The target was the outer-membrane lipoprotein YfiB.

Target sequence: MLPQRLHPSRLLALALFSLVLGLAGCQTKPPQTGLSAEQIAVLQEQGFELRDEGWEFGMSSKVLFGNNLDRLNPDSRNTLTKIARALLAVDIDKVRLEGHTDNYGDEGYNQKLSERRAESVAAVFREAGMPAANIEVRGLGMSKPVADNKTRAGRSENRRVAIIVPAE

Starting minibinder sequence: MLKLVRVEKDKKGKSLYIYLRTEDGEEFIIAAKDPPPSPKGQQKYLLKIAEKLGIDYIELKDIVVDVLEQHEKEQKELEEEEQ

This is the structural model for those sequences.
Amino acid sequence: MLPQRLHPSRLLALALFSLVLGLAGCQTKPPQTGLSAEQIAVLQEQGFELRDEGWEFGMSSKVLFGNNLDRLNPDSRNTLTKIARALLAVDIDKVRLEGHTDNYGDEGYNQKLSERRAESVAAVFREAGMPAANIEVRGLGMSKPVADNKTRAGRSENRRVAIIVPAE
Amino acid sequence: MLKLVRVEKDKKGKSLYIYLRTEDGEEFIIAAKDPPPSPKGQQKYLLKIAEKLGIDYIELKDIVVDVLEQHEKEQKELEEEEQ
């Protein structure tokens, strides 16, 4: 009993198999872009939640500034410093800071106020050691509400500074 | 801390007079039109009052907005009952 030489079929099968193995071998799971499990654990411990634009943590403007328009109170500076240091300790050194208002009043004024408020938070992050080039500040004014502006509670939720850690 | 004392409507029904009291007992009045003449004008008015009286603008604004929202709700209910 002599097996037939299927040389062309064997070479083609080996070439297809090698091509598939080559593709599978190139699919070795390298470290992916984005955040490590340790970084995600720290974000979750700090109260960040995953949203469309990354890991987000919102702080009430009343908590941050009290009765001031854009000057942080001392307790809020301490809280922000602790957050920034916790992020830096796990090599999270890039954030976006977004200021938001309720929908009452002039859009241009609210945009500028929200930008100044986000910049006040950015200053604390810089002082904690986060590179200035890695901190993005946006004043979004009233353009992105997260709650009903017709209620006091909803307006209070909209008056916030969001800390965003990009997921990518 | 600001306290709402009372709200009065003018005889024509187009303005609300919002009576407020400061923590130290000083009373003052906000005149609010429904609808307001412009968001910019109303905001500037409240900012100026808050600065002049040394009170929290956000607290003042929240009281004024709550009064306006309640007034709007009451007007809609009256219109629905009259149909």

All structures and changes in binding described here were computed predictions, not measurements.

## Trial 1: D66Y

Asp66, in the binder's second helix, formed salt bridges with the target's Arg152 and Arg155 and also packed against Arg152. With D66Y included, the binder was predicted to fall far short of its parent, the starting design. The variant had no reliable docked structure. Tyrosine probably failed because it put a bulky, neutral ring where a small anion had paired with the arginines.

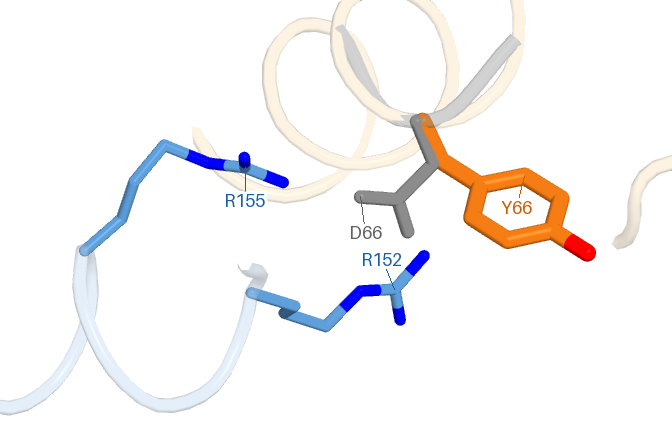
D66Y overlaid on the parent's pose near target Arg152 and Arg155, with the old side chain gray, the new one orange and target residues blue. Dashes in these pictures mark polar contacts in a single prediction; only those that persist from model to model count as bonds in the text.

## Trial 2: E69L

Farther along that helix, binder Glu69 rested against target Lys150. For the E69L variant, predicted affinity rose, and it became the parent. Leucine kept the Lys150 contact, while binder Asp66 stopped packing against Arg152 but retained its salt bridges. Glutamate had formed no salt bridge here, so a nonpolar side chain may have better suited the lysine's hydrocarbon stem.

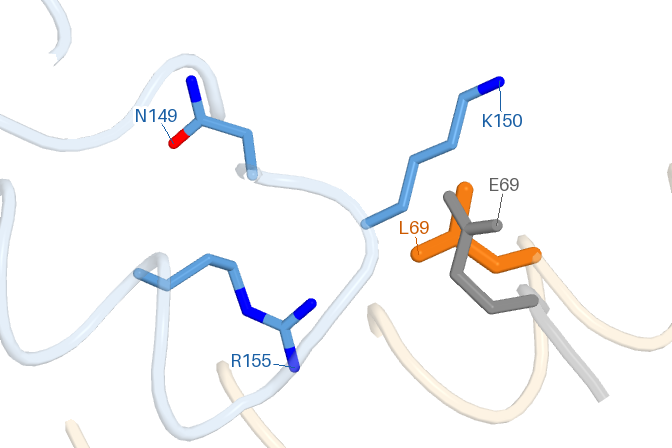
E69L with target Asn149, Lys150 and Arg155.

## Trial 3: L46W

Leu46, in the binder's first helix, lay against target Tyr104. The L46W variant was assessed, and its modelled binding was much weaker than the parent's. Its position on the target was uncertain. The large indole ring may not have fitted the space that leucine filled beside the tyrosine.

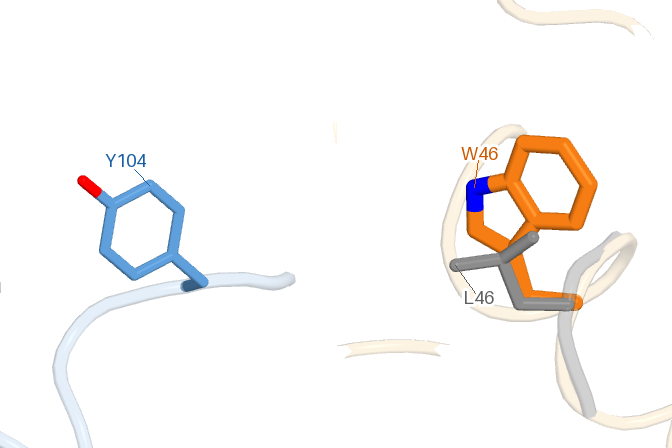
L46W beside target Tyr104.

## Trial 4: I63D and D66Q

In the binder's second helix, Ile63 only grazed target Arg152, while Asp66 paired with Arg152 and Arg155. The binder with I63D and D66Q was expected to bind far less avidly than the parent. No dependable complex emerged. Losing the charge at 66 was a plausible cause, though the effect of the new aspartate at 63 could not be separated from it.

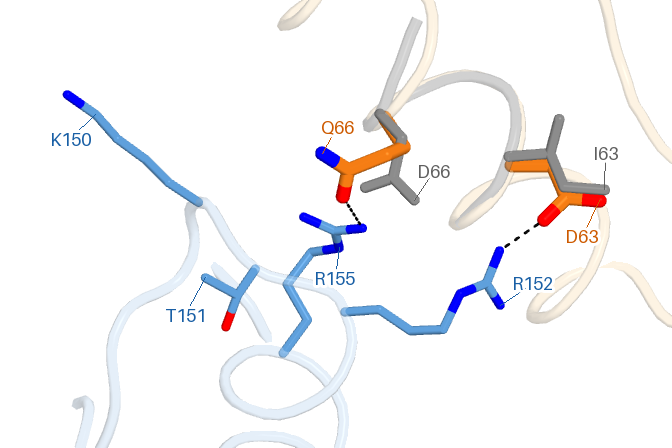
I63D and D66Q near target Lys150, Thr151, Arg152 and Arg155.

## Trial 5: D66E

D66E lengthened the binder's acidic partner for target Arg152 and Arg155 by a methylene group. The variant lost a great deal of predicted affinity and could not be placed with confidence. Since the charge was preserved, the site apparently depended on aspartate's exact reach as well.

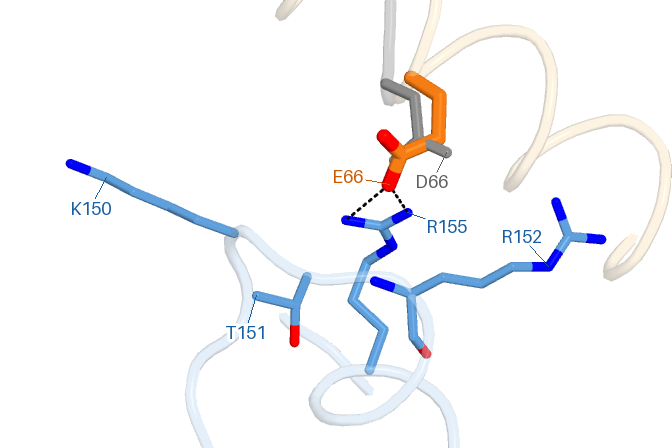
D66E near target Lys150, Thr151, Arg152 and Arg155.

## Trial 6: L20A

Leu20, in the binder's second strand, had no consistent contact with the target. When binding was computed for L20A, the result was a large loss relative to the parent. No trustworthy pose was found, and interface contacts offered no explanation. The leucine may have supported the binder's own fold.

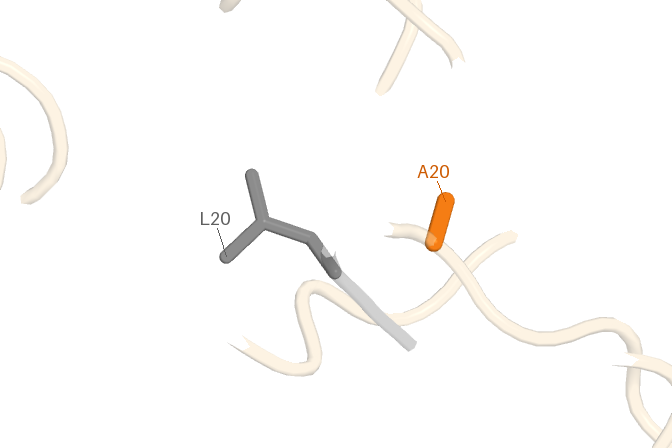
L20A overlaid on the parent's pose, with no target residue close enough to draw.

## Trial 7: P39L, K40L and D66S

In the binder's first helix, Pro39 touched target Gly105 and Lys40 touched target Asp106, while Asp66 in the second helix held Arg152 and Arg155. With P39L, K40L and D66S together, the binder was predicted to underperform the parent badly. Its docking was unresolved. Given the earlier trials, removing Asp66 could have been enough, so little was learned about the leucines.

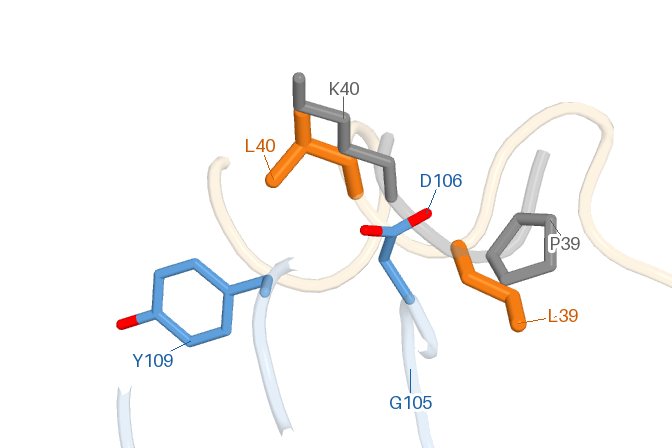
P39L and K40L overlaid on the parent's pose near target Gly105, Asp106 and Tyr109.

## Trial 8: I58L and K61A

In the binder's second helix, Ile58 packed against target Arg159. Binder Lys61 formed a salt bridge with target Asp102 and leaned on Tyr104, but also sat near the like charge of Arg159. For the I58L and K61A variant, computed affinity fell below the parent's. Leu58 still met Arg159 and Ala61 still met Tyr104, but the link to Asp102 was gone. That loss was a likely cause, although neither mutation was tested alone.

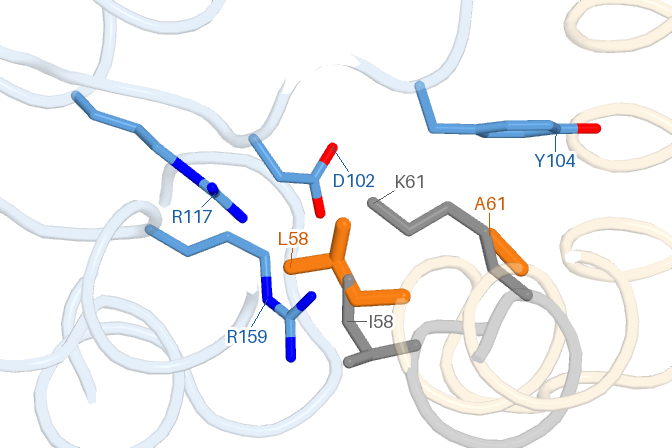
I58L and K61A with target Asp102, Tyr104, Arg117 and Arg159.

## Trial 9: I58W and K61Q

I58W and K61Q replaced the same binder residues, the isoleucine against target Arg159 and the lysine against Asp102 and Tyr104. This variant's modelled binding was stronger than the parent's, and both mutations were carried forward.

Trp58 reached the target's Leu69, Leu113 and Arg117 as well as Arg159. Gln61 hydrogen-bonded to Asp102 and stayed against Tyr104, and binder Leu47 gained contact with target Leu69. Broader packing may have helped, as may engaging Asp102 without putting a positive charge near Arg159, but their shares were unknown.

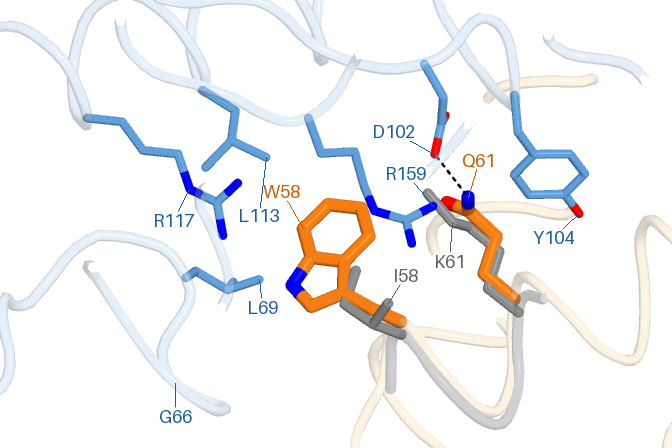
I58W and K61Q among target Leu69, Asp102, Tyr104, Leu113, Arg117 and Arg159.

## Trial 10: Q43N, L47Q and I63T

Gln43, in the binder's first helix, packed against target Gly105 and Tyr109 and hydrogen-bonded to Asn110 and the Asp106 backbone. Binder Leu47 touched target Leu69 and Tyr109, and binder Ile63 brushed Arg152. The binder with Q43N, L47Q and I63T was expected to bind less avidly than the parent.

Asn43 kept the hydrogen bonds and added one to the Tyr104 backbone, while Gln47 hydrogen-bonded to Tyr109 and Thr63 to Arg152. However, packing was lost between position 43 and Gly105, position 47 and target Leu69, and binder Trp58 and target Leu113, among other shifts. The added hydrogen bonds, which compete with water, perhaps could not repay that loss.

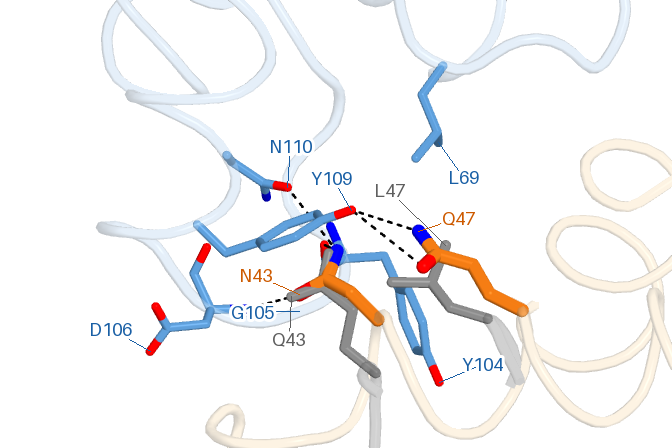
Q43N and L47Q with target Leu69, Tyr104, Gly105, Asp106, Tyr109 and Asn110.

## Trial 11: D62Q

Asp62, in the binder's second helix, formed salt bridges with target Arg155 and Arg159, packed against Arg152 and lay near the negative Asp102. The D62Q variant lost much of its predicted affinity and had no well-defined binding pose. Pairing with the arginines probably mattered far more than any repulsion from Asp102.

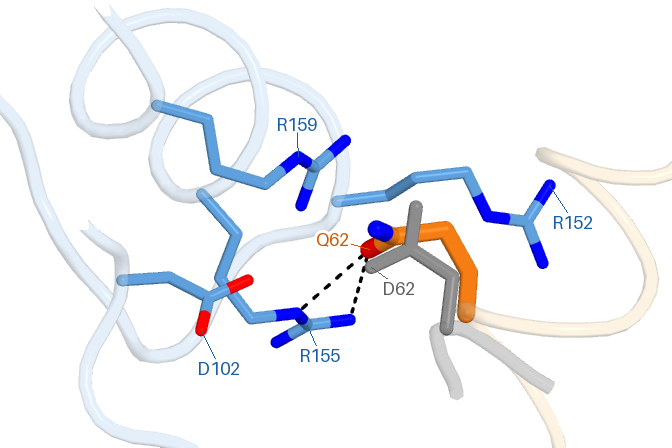
D62Q with target Asp102, Arg152, Arg155 and Arg159.

## Trial 12: L47I and V65A

Binder Leu47 contacted target Leu69 and Tyr109, and Val65, in the binder's second helix, contacted target Tyr104 and Arg155. Computed binding for L47I with V65A showed a loss relative to the parent. Ile47 retained only Tyr109, and Ala65 only Tyr104. Either the altered branching or the shortened side chain could have loosened the fit.

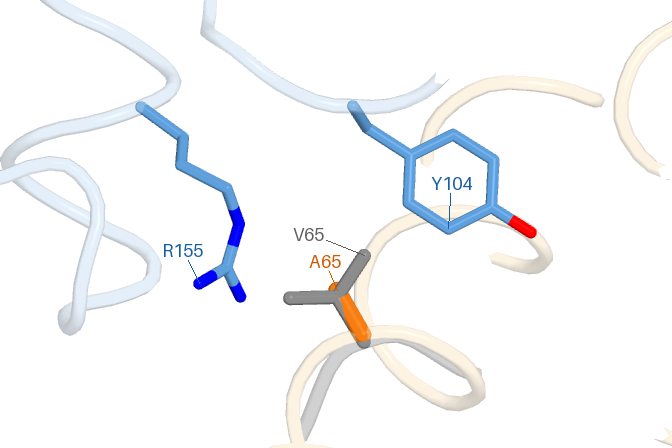
V65A beside target Tyr104 and Arg155.

## Trial 13: G13K, K52E and W58E

The binder's Gly13, in a loop, and Lys52, in the first helix, made no lasting target contact, whereas Trp58 lay against target Leu69, Leu113, Arg117 and Arg159. With G13K, K52E and W58E included, the binder was predicted to outbind the parent, and it became the new parent.

Glu58 formed salt bridges with Arg117 and Arg159 and still packed against the latter, while binder Tyr57 picked up target Leu69. Lys13 and Glu52 stayed off the interface. Charge pairing at 58 was the most direct explanation, though the other mutations may have contributed.

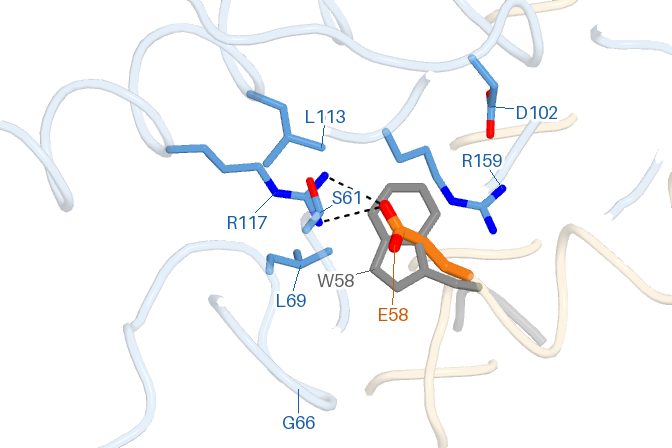
W58E near target Leu69, Leu113, Arg117 and Arg159.

## Trial 14: L16K

Leu16, in the binder's second strand, did not steadily touch the target. For the L16K variant, predicted affinity dropped below the parent's. The lysine made no regular contact either, so any effect was presumably indirect, perhaps through the binder's fold.

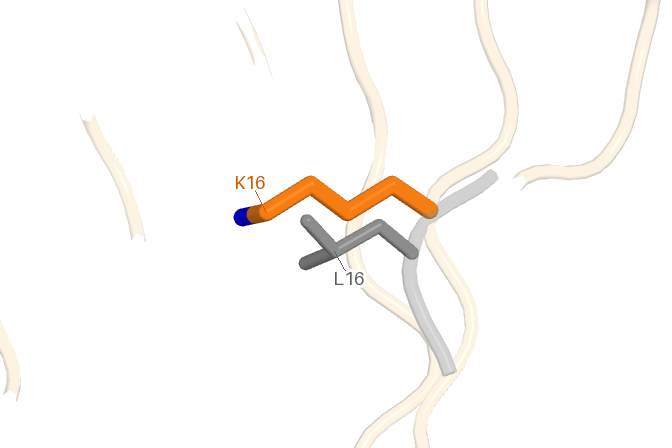
L16K, with no target residue near enough to show.

## Trial 15: R6K, K14R and H71D

The binder's Arg6 and Lys14, in its first and second strands, and His71, in its second helix, all lacked stable target contacts. The variant with R6K, K14R and H71D had much weaker modelled binding than the parent. The replacements also stayed clear of the target, so contacts neither explained the drop nor singled out a mutation.

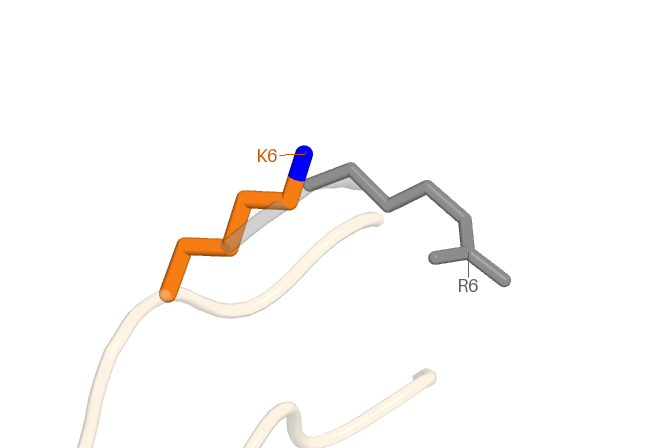
R6K, with the parent overlaid on the variant's pose and no target residue in range.

## Trial 16: P35L

Pro35 sat in a binder loop without persistent target contact. The binder with P35L was expected to bind about as avidly as the parent, which was retained. Leucine did not engage the target either. Binder Asp62 no longer lay close to target Asp102, but this brought no evident benefit.

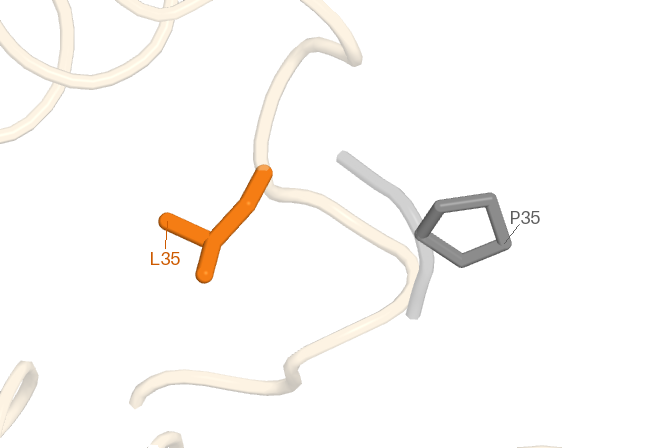
P35L, with the parent overlaid on the variant's pose and no target residue nearby.

## What the target wanted from a binder

The best design came from trial 13 and carried G13K, K52E, I58E, K61Q and E69L relative to the start. It had a confidently modelled interface and was predicted to bind far better than the starting design.

Final sequence: MLKLVRVEKDKKKKSLYIYLRTEDGEEFIIAAKDPPPSPKGQQKYLLKIAEELGIDYEELQDIVVDVLLQHEKEQKELEEEEQ

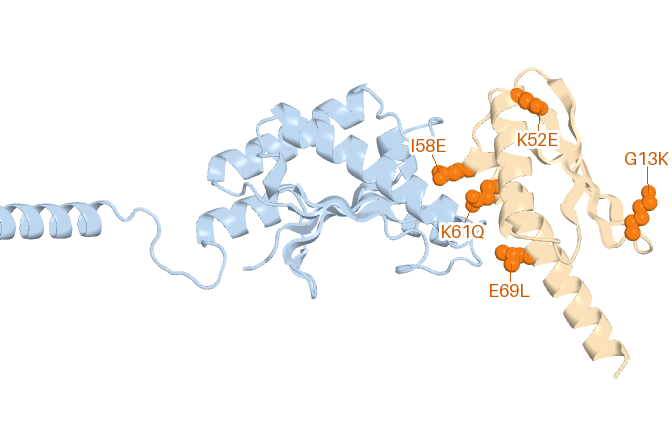
The final complex, with the target pale blue, the binder pale orange and side chains that differ from the start as orange spheres.

The predictions favored acidic side chains along the binder's second helix, facing the target's arginines: Glu58 for Arg117 and Arg159, Asp62 for Arg155 and Arg159, and Asp66 for Arg152 and Arg155. Position 66 was especially strict, rejecting even glutamate, whereas 58 also accommodated tryptophan. On the same helix, the favored design used neutral, polar Gln61 for target Asp102, Val65 against Tyr104 and Arg155, and leucine at 69 against Lys150.

In the first helix, the predictions favored keeping Gln43 for its hydrogen bonds to target Asp106 and Asn110, Leu46 against Tyr104, and Leu47 against target Leu69 and Tyr109. Support for Gln43, Leu47 and Val65, as for Glu58 and Gln61, came only from combined mutations.

The predictions argued against neutralizing Asp62 or Asp66, putting tryptophan at 46, and trading close packing for extra hydrogen bonds. They also favored preserving the binder's strand residues Leu16 and Leu20, which mattered without directly engaging the target.